# Shaping a minibinder for a PilZ domain-containing protein

Our target is a PilZ domain-containing protein from Odoribacteraceae.

Here is its sequence, which may cover a single domain: MFKCIAEGFKKRHLKKMVVKDERVLSFYNLDTAKKCIVFWVTDDVPVFSVNRVREALAKHMDVCLLAFIRQPKLNSEQIQDAIYLDSSGISYRGGFRDPRVQEVLNRKEGLLIDLSLKPDVWGDYIVESAKTSCKIGYSTGHDIDFDGVRDIDDFMDRLFKLLTKINTY

And here is the starting minibinder: MVEKEIKRAENALEENKEPGFADNFYDAMDKIFGLGEEPDEEDIAALRKIFTEEEVREIIRDPEKYD

Here is the predicted structure of the unmutated complex.
Amino acid sequence: MFKCIAEGFKKRHLKKMVVKDERVLSFYNLDTAKKCIVFWVTDDVPVFSVNRVREALAKHMDVCLLAFIRQPKLNSEQIQDAIYLDSSGISYRGGFRDPRVQEVLNRKEGLLIDLSLKPDVWGDYIVESAKTSCKIGYSTGHDIDFDGVRDIDDFMDRLFKLLTKINTY
Amino acid sequence: MVEKEIKRAENALEENKEPGFADNFYDAMDKIFGLGEEPDEEDIAALRKIFTEEEVREIIRDPEKYD
């Protein structure tokens, strides 16, 4: 009962927090990207689509799967090797309680690929908290955003075109 | 329904000008709702500055139902 007030307070507080951790941008291609984080919100992207993204990227790099569970009481299908967190995994000061999540978000090298189809306060906070040197996503708020993406297949086509054409010298 | 209570609590926190109070309040909230630990008198005092007496009593009575 009081949980709704506390959860709402937390959400509004974290939305106001500014993540100002400015890092030097790095650009990668399929040969130089050694690892990536694939992030999604469980309600927004089906497990089938995430697995297709993972399979395509795993041919080239180490893939870490990180998901936010928006509705933790729902019996959602999960990927065995993925790291999952919900809002209780984020402190009121914005820290991440699970050491595995903290380790992943502190990785500076590689890609973060955000599969979010729409704004989500928790998802946006997680992506903004990541220290990854190249963040790629659908809409806004990333280092590279693809406009007018129709679906995951279109996103992946554009992603791979980008990564095969980037010249890292 | 709860929007009004959230806004009142936000305003109360913003109006408190004591240095370090917000951190103490957030620590109390994390202790109760994140870790499921029993609040001490300092935690309760911090909550009383932000929440109503009824809300604080409800927190003390049943802190374990947020995880």
């Amino acid at each position: 009962m009081f949980k709704c007030i506390a959860e709402g307070f937390k959400k509004r507080h974290l939305k106001k927090m500014v993540v100002k951790d400015e890092r030097v941008l790095s650009f990668y291609n399929l040969d130089t990207a050694k690892k990536c984080i694939v992030f999604w919100v469980t309600d927004d992207v089906p497990v089938f689509s995430v697995n297709r993204v993972r399979e395509a990227l795993a041919k080239h790099m180490d893939v870490c799967l990180l998901a936010f569970i928006r509705q933790p009481k729902l019996n959602s299908e999960q990927i065995q090797d993925a790291i999952y967190l919900d809002s209780s995994g984020i402190s009121y000061r914005g820290g991440f309680r699970d050491p595995r999540v903290q380790e992943v978000l502190n990785r500076k090298e590689g890609l973060l690929i955000d599969l979010s189809l729409k704004p989500d306060v928790w998802g946006d906070y997680i992506v903004e908290s990541a220290k990854t040197s190249c963040k790629i996503g659908y809409s806004t708020g990333h280092d590279i955003d693809f406009d007018g993406v129709r679906d995951i297949d279109d996103f992946m086509d554009r992603l791979f075109k980008l990564l095969t054409k980037i010249n890292t010298y | 329904m709860v929007e009004k209570e959230i806004k009142r609590a936000e305003n109360a926190l913003e109006e408190n000008k004591e240095p370090g109070f917000a951190d103490n309040f957030y620590d109390a909230m994390d202790k109760i709702f994140g870790l499921g630990e029993e609040p001490d008198e300092e935690d309760i005092a911090a909550l009383r500055k932000i929440f109503t007496e009824e809300e604080v009593r409800e927190i003390i009575r049943d802190p374990e139902k947020y995880d």

Every structure and every change in binding we discuss is a computed prediction rather than a measurement.

## The binder's first and second helices

Let's begin with Y26F, which removes a hydroxyl in the binder's second helix. The starting design, our baseline, cannot be placed reliably on the target, so we can't say what the tyrosine touches. In silico, the variant performs about the same. F26 lies against target F9, H13, Y92 and R93, reasonable company for an aromatic ring, but with no predicted gain we keep the tyrosine.

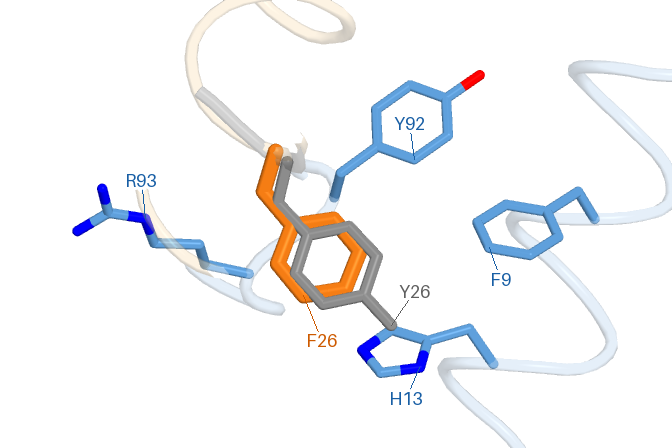
Y26F, with the old side chain in gray, the new one in orange, and target F9, H13, Y92 and R93 in blue. Throughout, dashed lines are the polar contacts of just the one model drawn; the text follows the consensus of the predictions, so the two can differ.

Next, E5T+E10F replaces two glutamates in the first helix, neither with known partners. By the model, binding is about as likely as before. Binder T5 meets target I5, and F10 rests against target F9, R12 and H13. The added nonpolar contact may only offset the loss of negative charge near a basic surface.

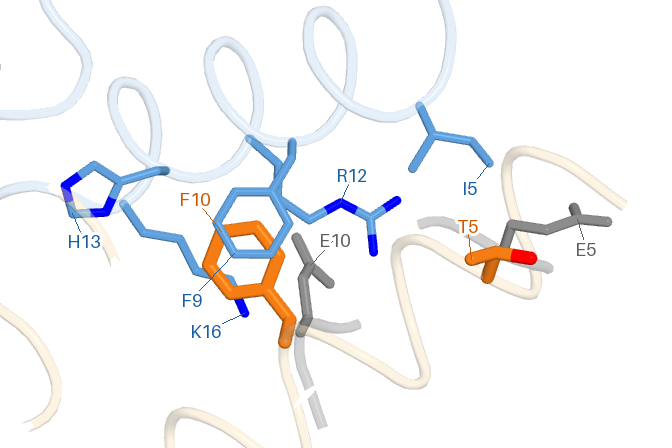
E5T+E10F beside target I5, F9, R12, H13 and K16.

E3Q+D30W also removes two acids whose contacts we can't assign, putting an amide in the first helix and a large ring in the second. The pair is computed to be unfavorable. The binder's position remains uncertain, so we have no contacts to explain why.

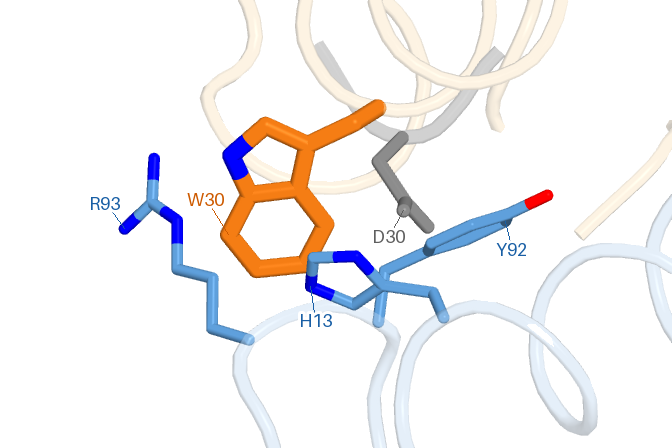
D30W near target H13, Y92 and R93, with the old binder laid onto the new pose.

Now take A9F+F51V, which enlarges a first-helix side chain and shrinks one in a loop, again on the unplaced start. The prediction hardly moves. The binder's new F9 touches target I5 and F9, while V51 finds no lasting partner. The mutations could each be neutral, or they could cancel.

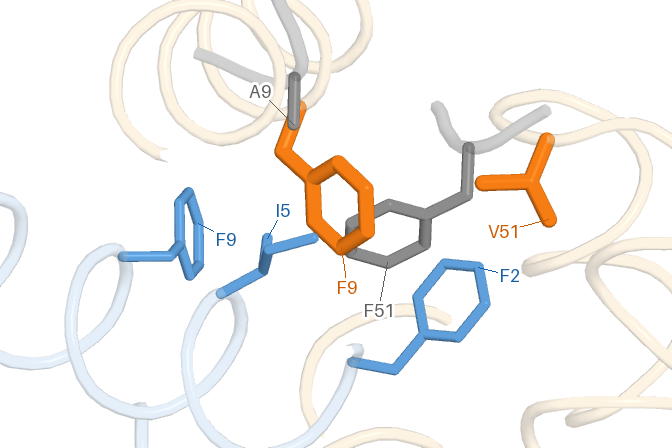
A9F+F51V with target F2, I5 and F9.

K7D reverses a charge in the first helix, where the lysine's surroundings are unresolved. We see neither a predicted gain nor a clear loss. This variant has no dependable placement either, and the baseline stands.

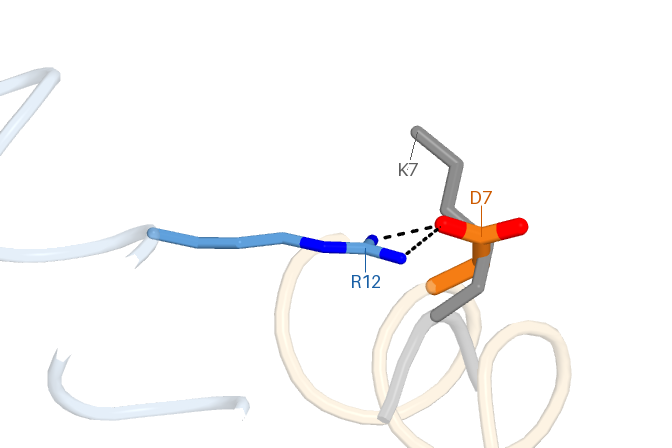
K7D and target R12.

What about I6E+F25Y? It makes a hydrophobic residue in each of the first two helices more polar, with their original contacts still unknown. The variant underperforms in silico. Lost hydrophobic packing is a possible cause, but we have no trustworthy complex in which to check.

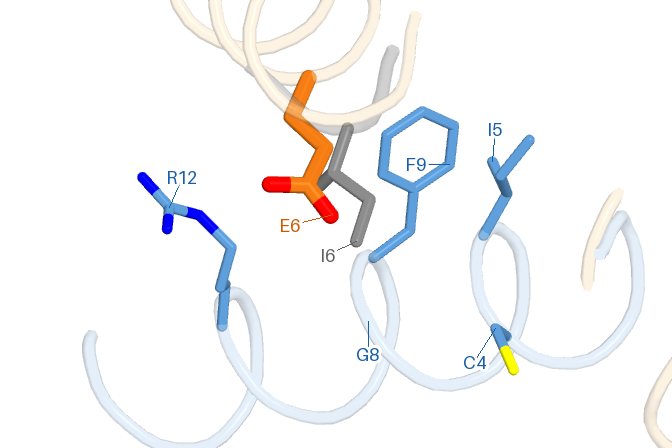
I6E among target C4, I5, G8, F9 and R12.

G34D puts a short acidic side chain on the second helix, replacing a glycine with no assignable contacts. By the model, this variant is far more likely to bind. D34 forms salt bridges with target K10 and R97 and nestles against S88, Y92 and R97. A carboxylate between positive charges plausibly anchors the binder, and replacing flexible glycine may also steady the helix. G34D becomes our baseline.

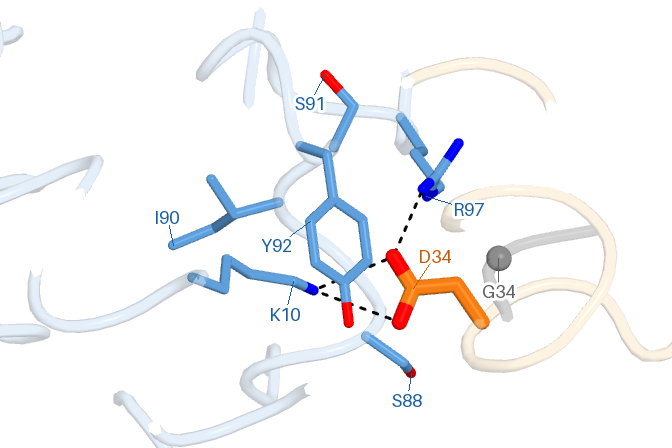
G34D with target K10, S88, I90, S91, Y92 and R97.

## The helix faces and the C-terminal loop

A9V+Y26S changes two binder residues that both touch target F9. Y26 also lies against target H13, Y92 and R93, and hydrogen-bonds to H13. The modelled interface deteriorates. V9 still reaches target F9, but S26 keeps only Y92. Binder D23 and D30 lose polar bonds to target R93, although binder E14 gains a salt bridge to K16. Losing the broad aromatic ring is the likelier cause, though the valine may contribute.

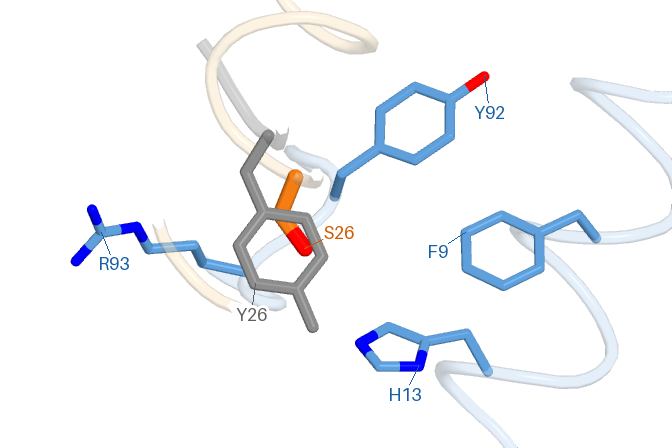
Y26S alongside target F9, H13, Y92 and R93.

Over in the binder's C-terminal loop, K65W replaces a lysine whose backbone hydrogen-bonds to that of target M1. The result is a predicted loss. W65 makes no persistent contact, and neighboring Y66 lets go of target K3 and C4. A bulky ring may reshape the loop, which is how a side chain can matter even where the backbone makes the bond.

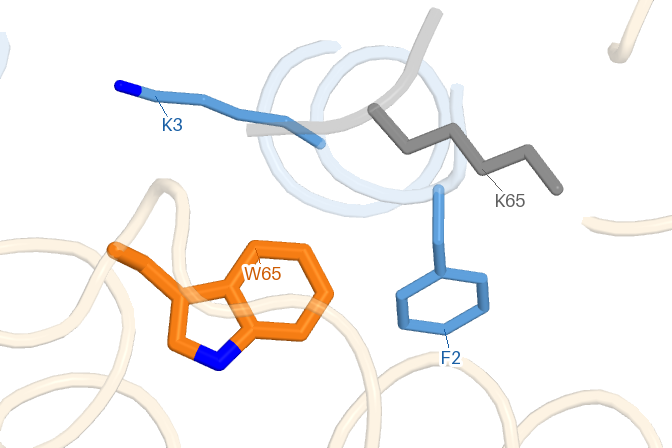
K65W near target F2 and K3, with the old binder superimposed on the new pose.

In E5I+E58A, the first-helix glutamate starts out against target I5, and the fourth-helix glutamate against target F2. This variant outperforms the baseline in silico. The new residues keep those same partners, and binder Y66 and D67 gain backbone hydrogen bonds to target M1. Nonpolar side chains probably suit these greasy surfaces better than carboxylates, which are costly to shield from water. We can't divide the credit, and both mutations carry forward.

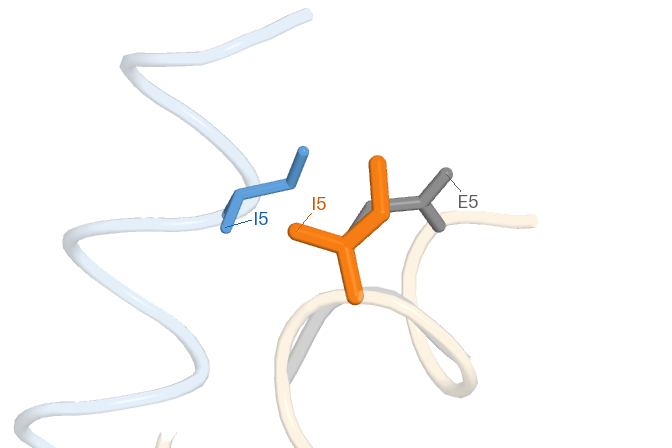
Binder mutation E5I beside the target's I5.

## Around target R12, R93 and R97

Consider E10V+L35G. Binder E10 touches target F9 and forms salt bridges with R12 and K16, while binder L35 leans on target R97. The pair is computed to be strongly unfavorable, and the binder can no longer be placed with confidence. Valine cannot make salt bridges, and glycine gives up a side chain while possibly loosening the second helix. Either could be responsible.

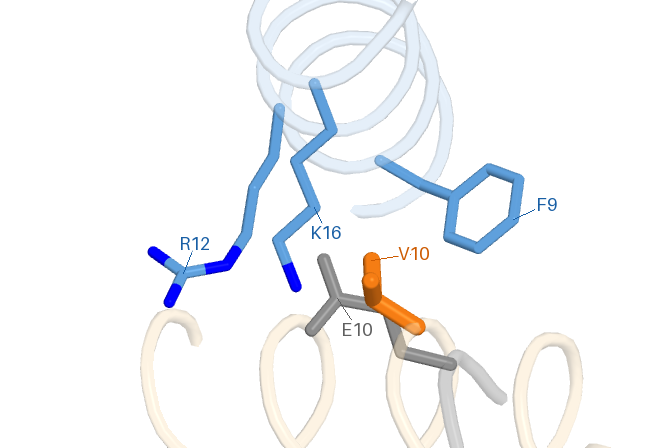
E10V with target F9, R12 and K16.

K7W replaces a first-helix lysine that sits close to another positive charge, target R12. By the model, the variant is less likely to bind. The tryptophan only grazes R12, binder I6 loses contact with target I5, and the C-terminal loop loses backbone bonds to target K3 and M1. Any relief from repulsion seems outweighed by a disturbed fit elsewhere.

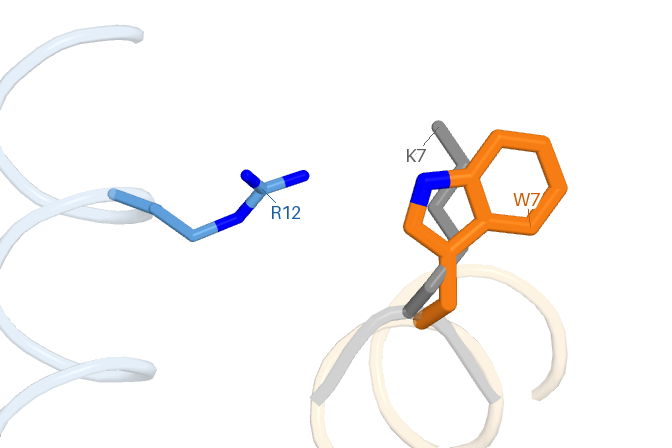
K7W next to target R12.

Back on the second helix, we have D30S. The aspartate forms salt bridges with target R93 and R97, hydrogen-bonds to the backbone of Y92, and lies against Y92 and R97. Here the predicted loss is large. Serine manages only a hydrogen bond to R97, and binder D34 loses its contact with target Y92. A small neutral hydroxyl apparently cannot stand in for a carboxylate between these arginines.

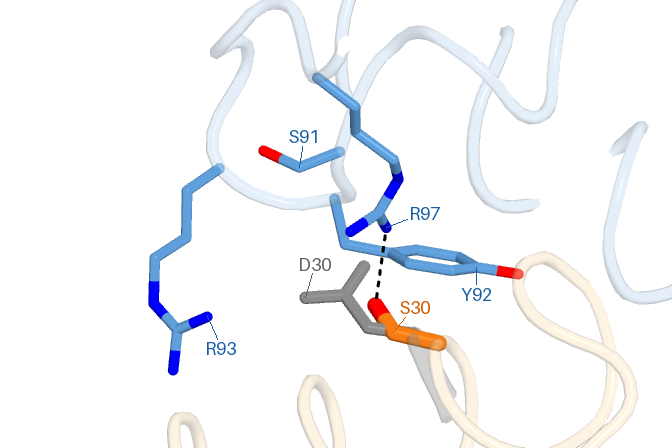
D30S among target S91, Y92, R93 and R97.

L35M+D67L alters the leucine beside target R97 and the binder's last residue, whose backbone bonds to target M1. The modelled interface deteriorates sharply. M35 still contacts R97, but L67 merely brushes M1. The loop rearranges: binder P63 replaces K65 in bonding to the backbone of target K3, and binder Y66 leaves target C4. That shift may be the cause, though we can't rule out the methionine.

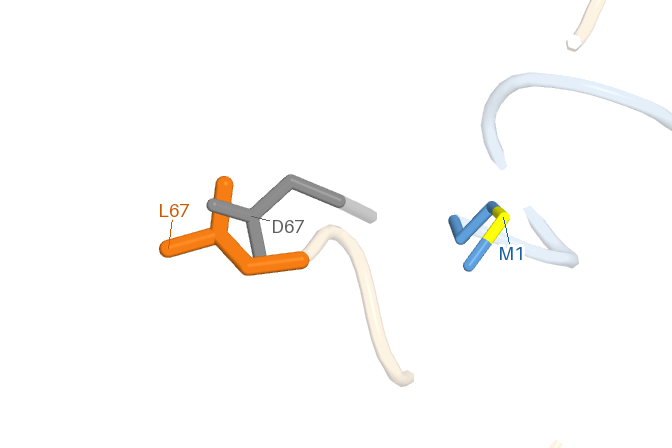
D67L and target M1.

D23E lengthens a second-helix acid by one carbon. The aspartate holds target R93 through a salt bridge and a backbone hydrogen bond. The change is computed to be roughly neutral. E23 keeps the hydrogen bond and rests against R93, but neither it nor binder D30 now forms a salt bridge there. Those particular bridges may be dispensable, or the new packing may compensate. We stay with D23.

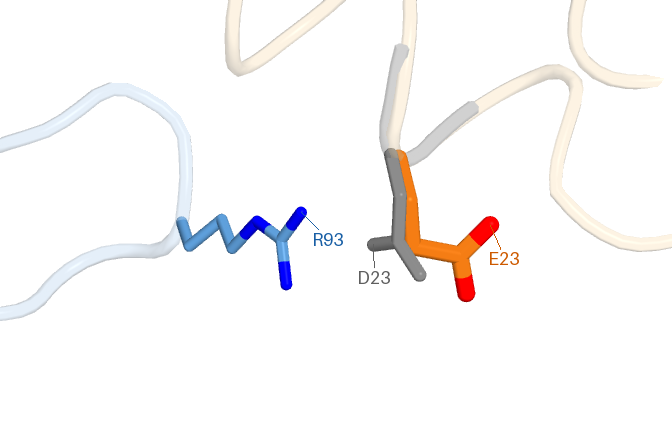
D23E beside target R93.

## Along the target's N-terminal helix

A9M+I59M puts methionines in the first and fourth helices, where binder A9 touches target F9 and binder I59 touches target F2. The modelled interface improves. M9 spans target I5 and F9, while M59 stays on F2. Binder K7 is no longer close to target R12, although binder Y26 loses target F9 and D67 loses its bond to M1. The longer, flexible side chain at position 9 plausibly covers more hydrophobic surface, but neither mutation is tested alone. Both join the baseline.

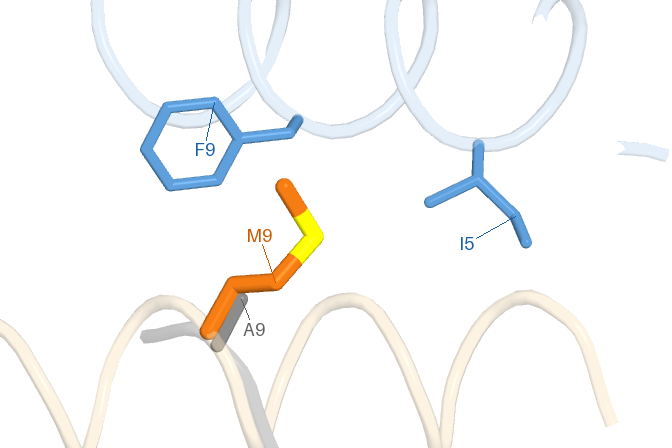
A9M with target I5 and F9.

Now look at M29V+D67I. In the second helix, M29 contacts target A6 and Y92, and at the binder's end, D67 only skims target M1. This variant underperforms in silico. V29 retains Y92 alone, and I67 reaches target F2. Binder M9 loses target I5, and K7 returns toward target R12, which also gains a salt bridge from binder E3. Valine is short and a poor helix former, so it may fit badly here, though the loop mutation could share the blame.

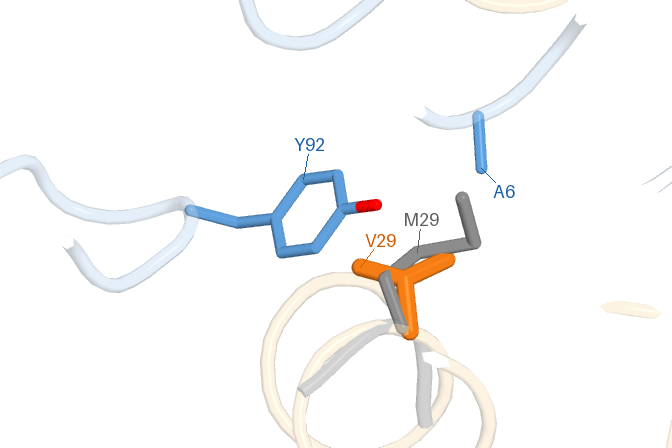
M29V near target A6 and Y92.

M29L exchanges that same methionine, lying against target A6 and Y92, for leucine. By the model, binding is about equally likely. L29 keeps Y92 and trades A6 for target F9. Binder M9 again loses target I5, and binder E64 loses its salt bridge to K3. So the A6 contact does not look essential, provided a sizeable nonpolar side chain fills the space. The baseline keeps M29.

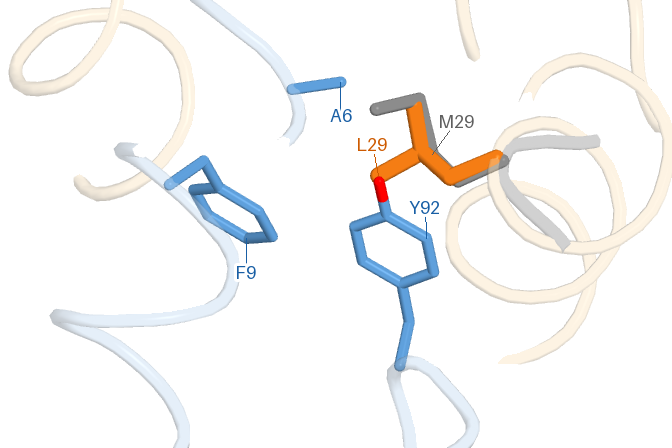
M29L with target A6, F9 and Y92.

## The interface as a whole

The best design carries E5I+A9M+G34D+E58A+I59M. By the model, it is far more likely to bind than the start, and its interface is predicted with confidence.

Here is its sequence: MVEKIIKRMENALEENKEPGFADNFYDAMDKIFDLGEEPDEEDIAALRKIFTEEEVRAMIRDPEKYD

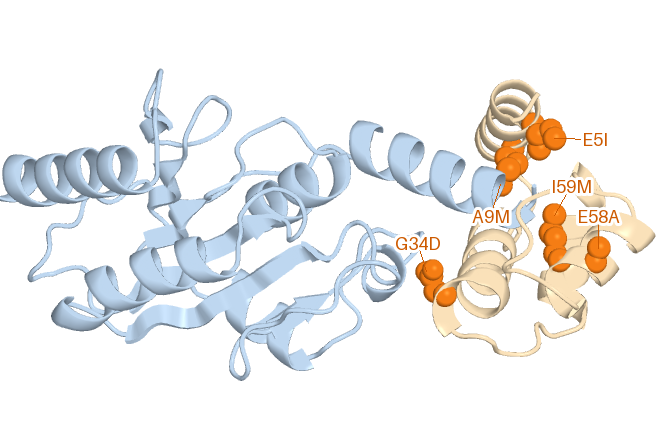
The whole final complex, with the target in pale blue, the binder in pale orange, and side chains that differ from the start as orange spheres.

So what does this target want? Above all, the predictions favor aspartates at binder positions 30 and 34, facing the basic patch of target K10, R93 and R97. Each is supported by a single mutation with a large computed effect. Binder D23 and D27 also pair with target R93, with glutamate tolerated at 23, and binder E10 pairs with target R12 and K16.

Next, they favor nonpolar cover for the target's N-terminal helix. Binder V2, I5, I6, M9, L13 and F25 gather around target I5 and F9, while binder F33, A58 and M59 meet target F2. Beside target Y92, the preference seems to be for an aromatic ring at binder position 26 and methionine or leucine at 29. Much of this rests on paired mutations or modelled contacts alone, so hold it more loosely.

Finally, the predictions argue against serine at binder position 30 and tryptophan at 7 or 65. More tentatively, they favor keeping binder E10 and L35, and avoiding bulky hydrophobic residues at 67, at the end of the loop that pairs its backbone with target M1 and K3.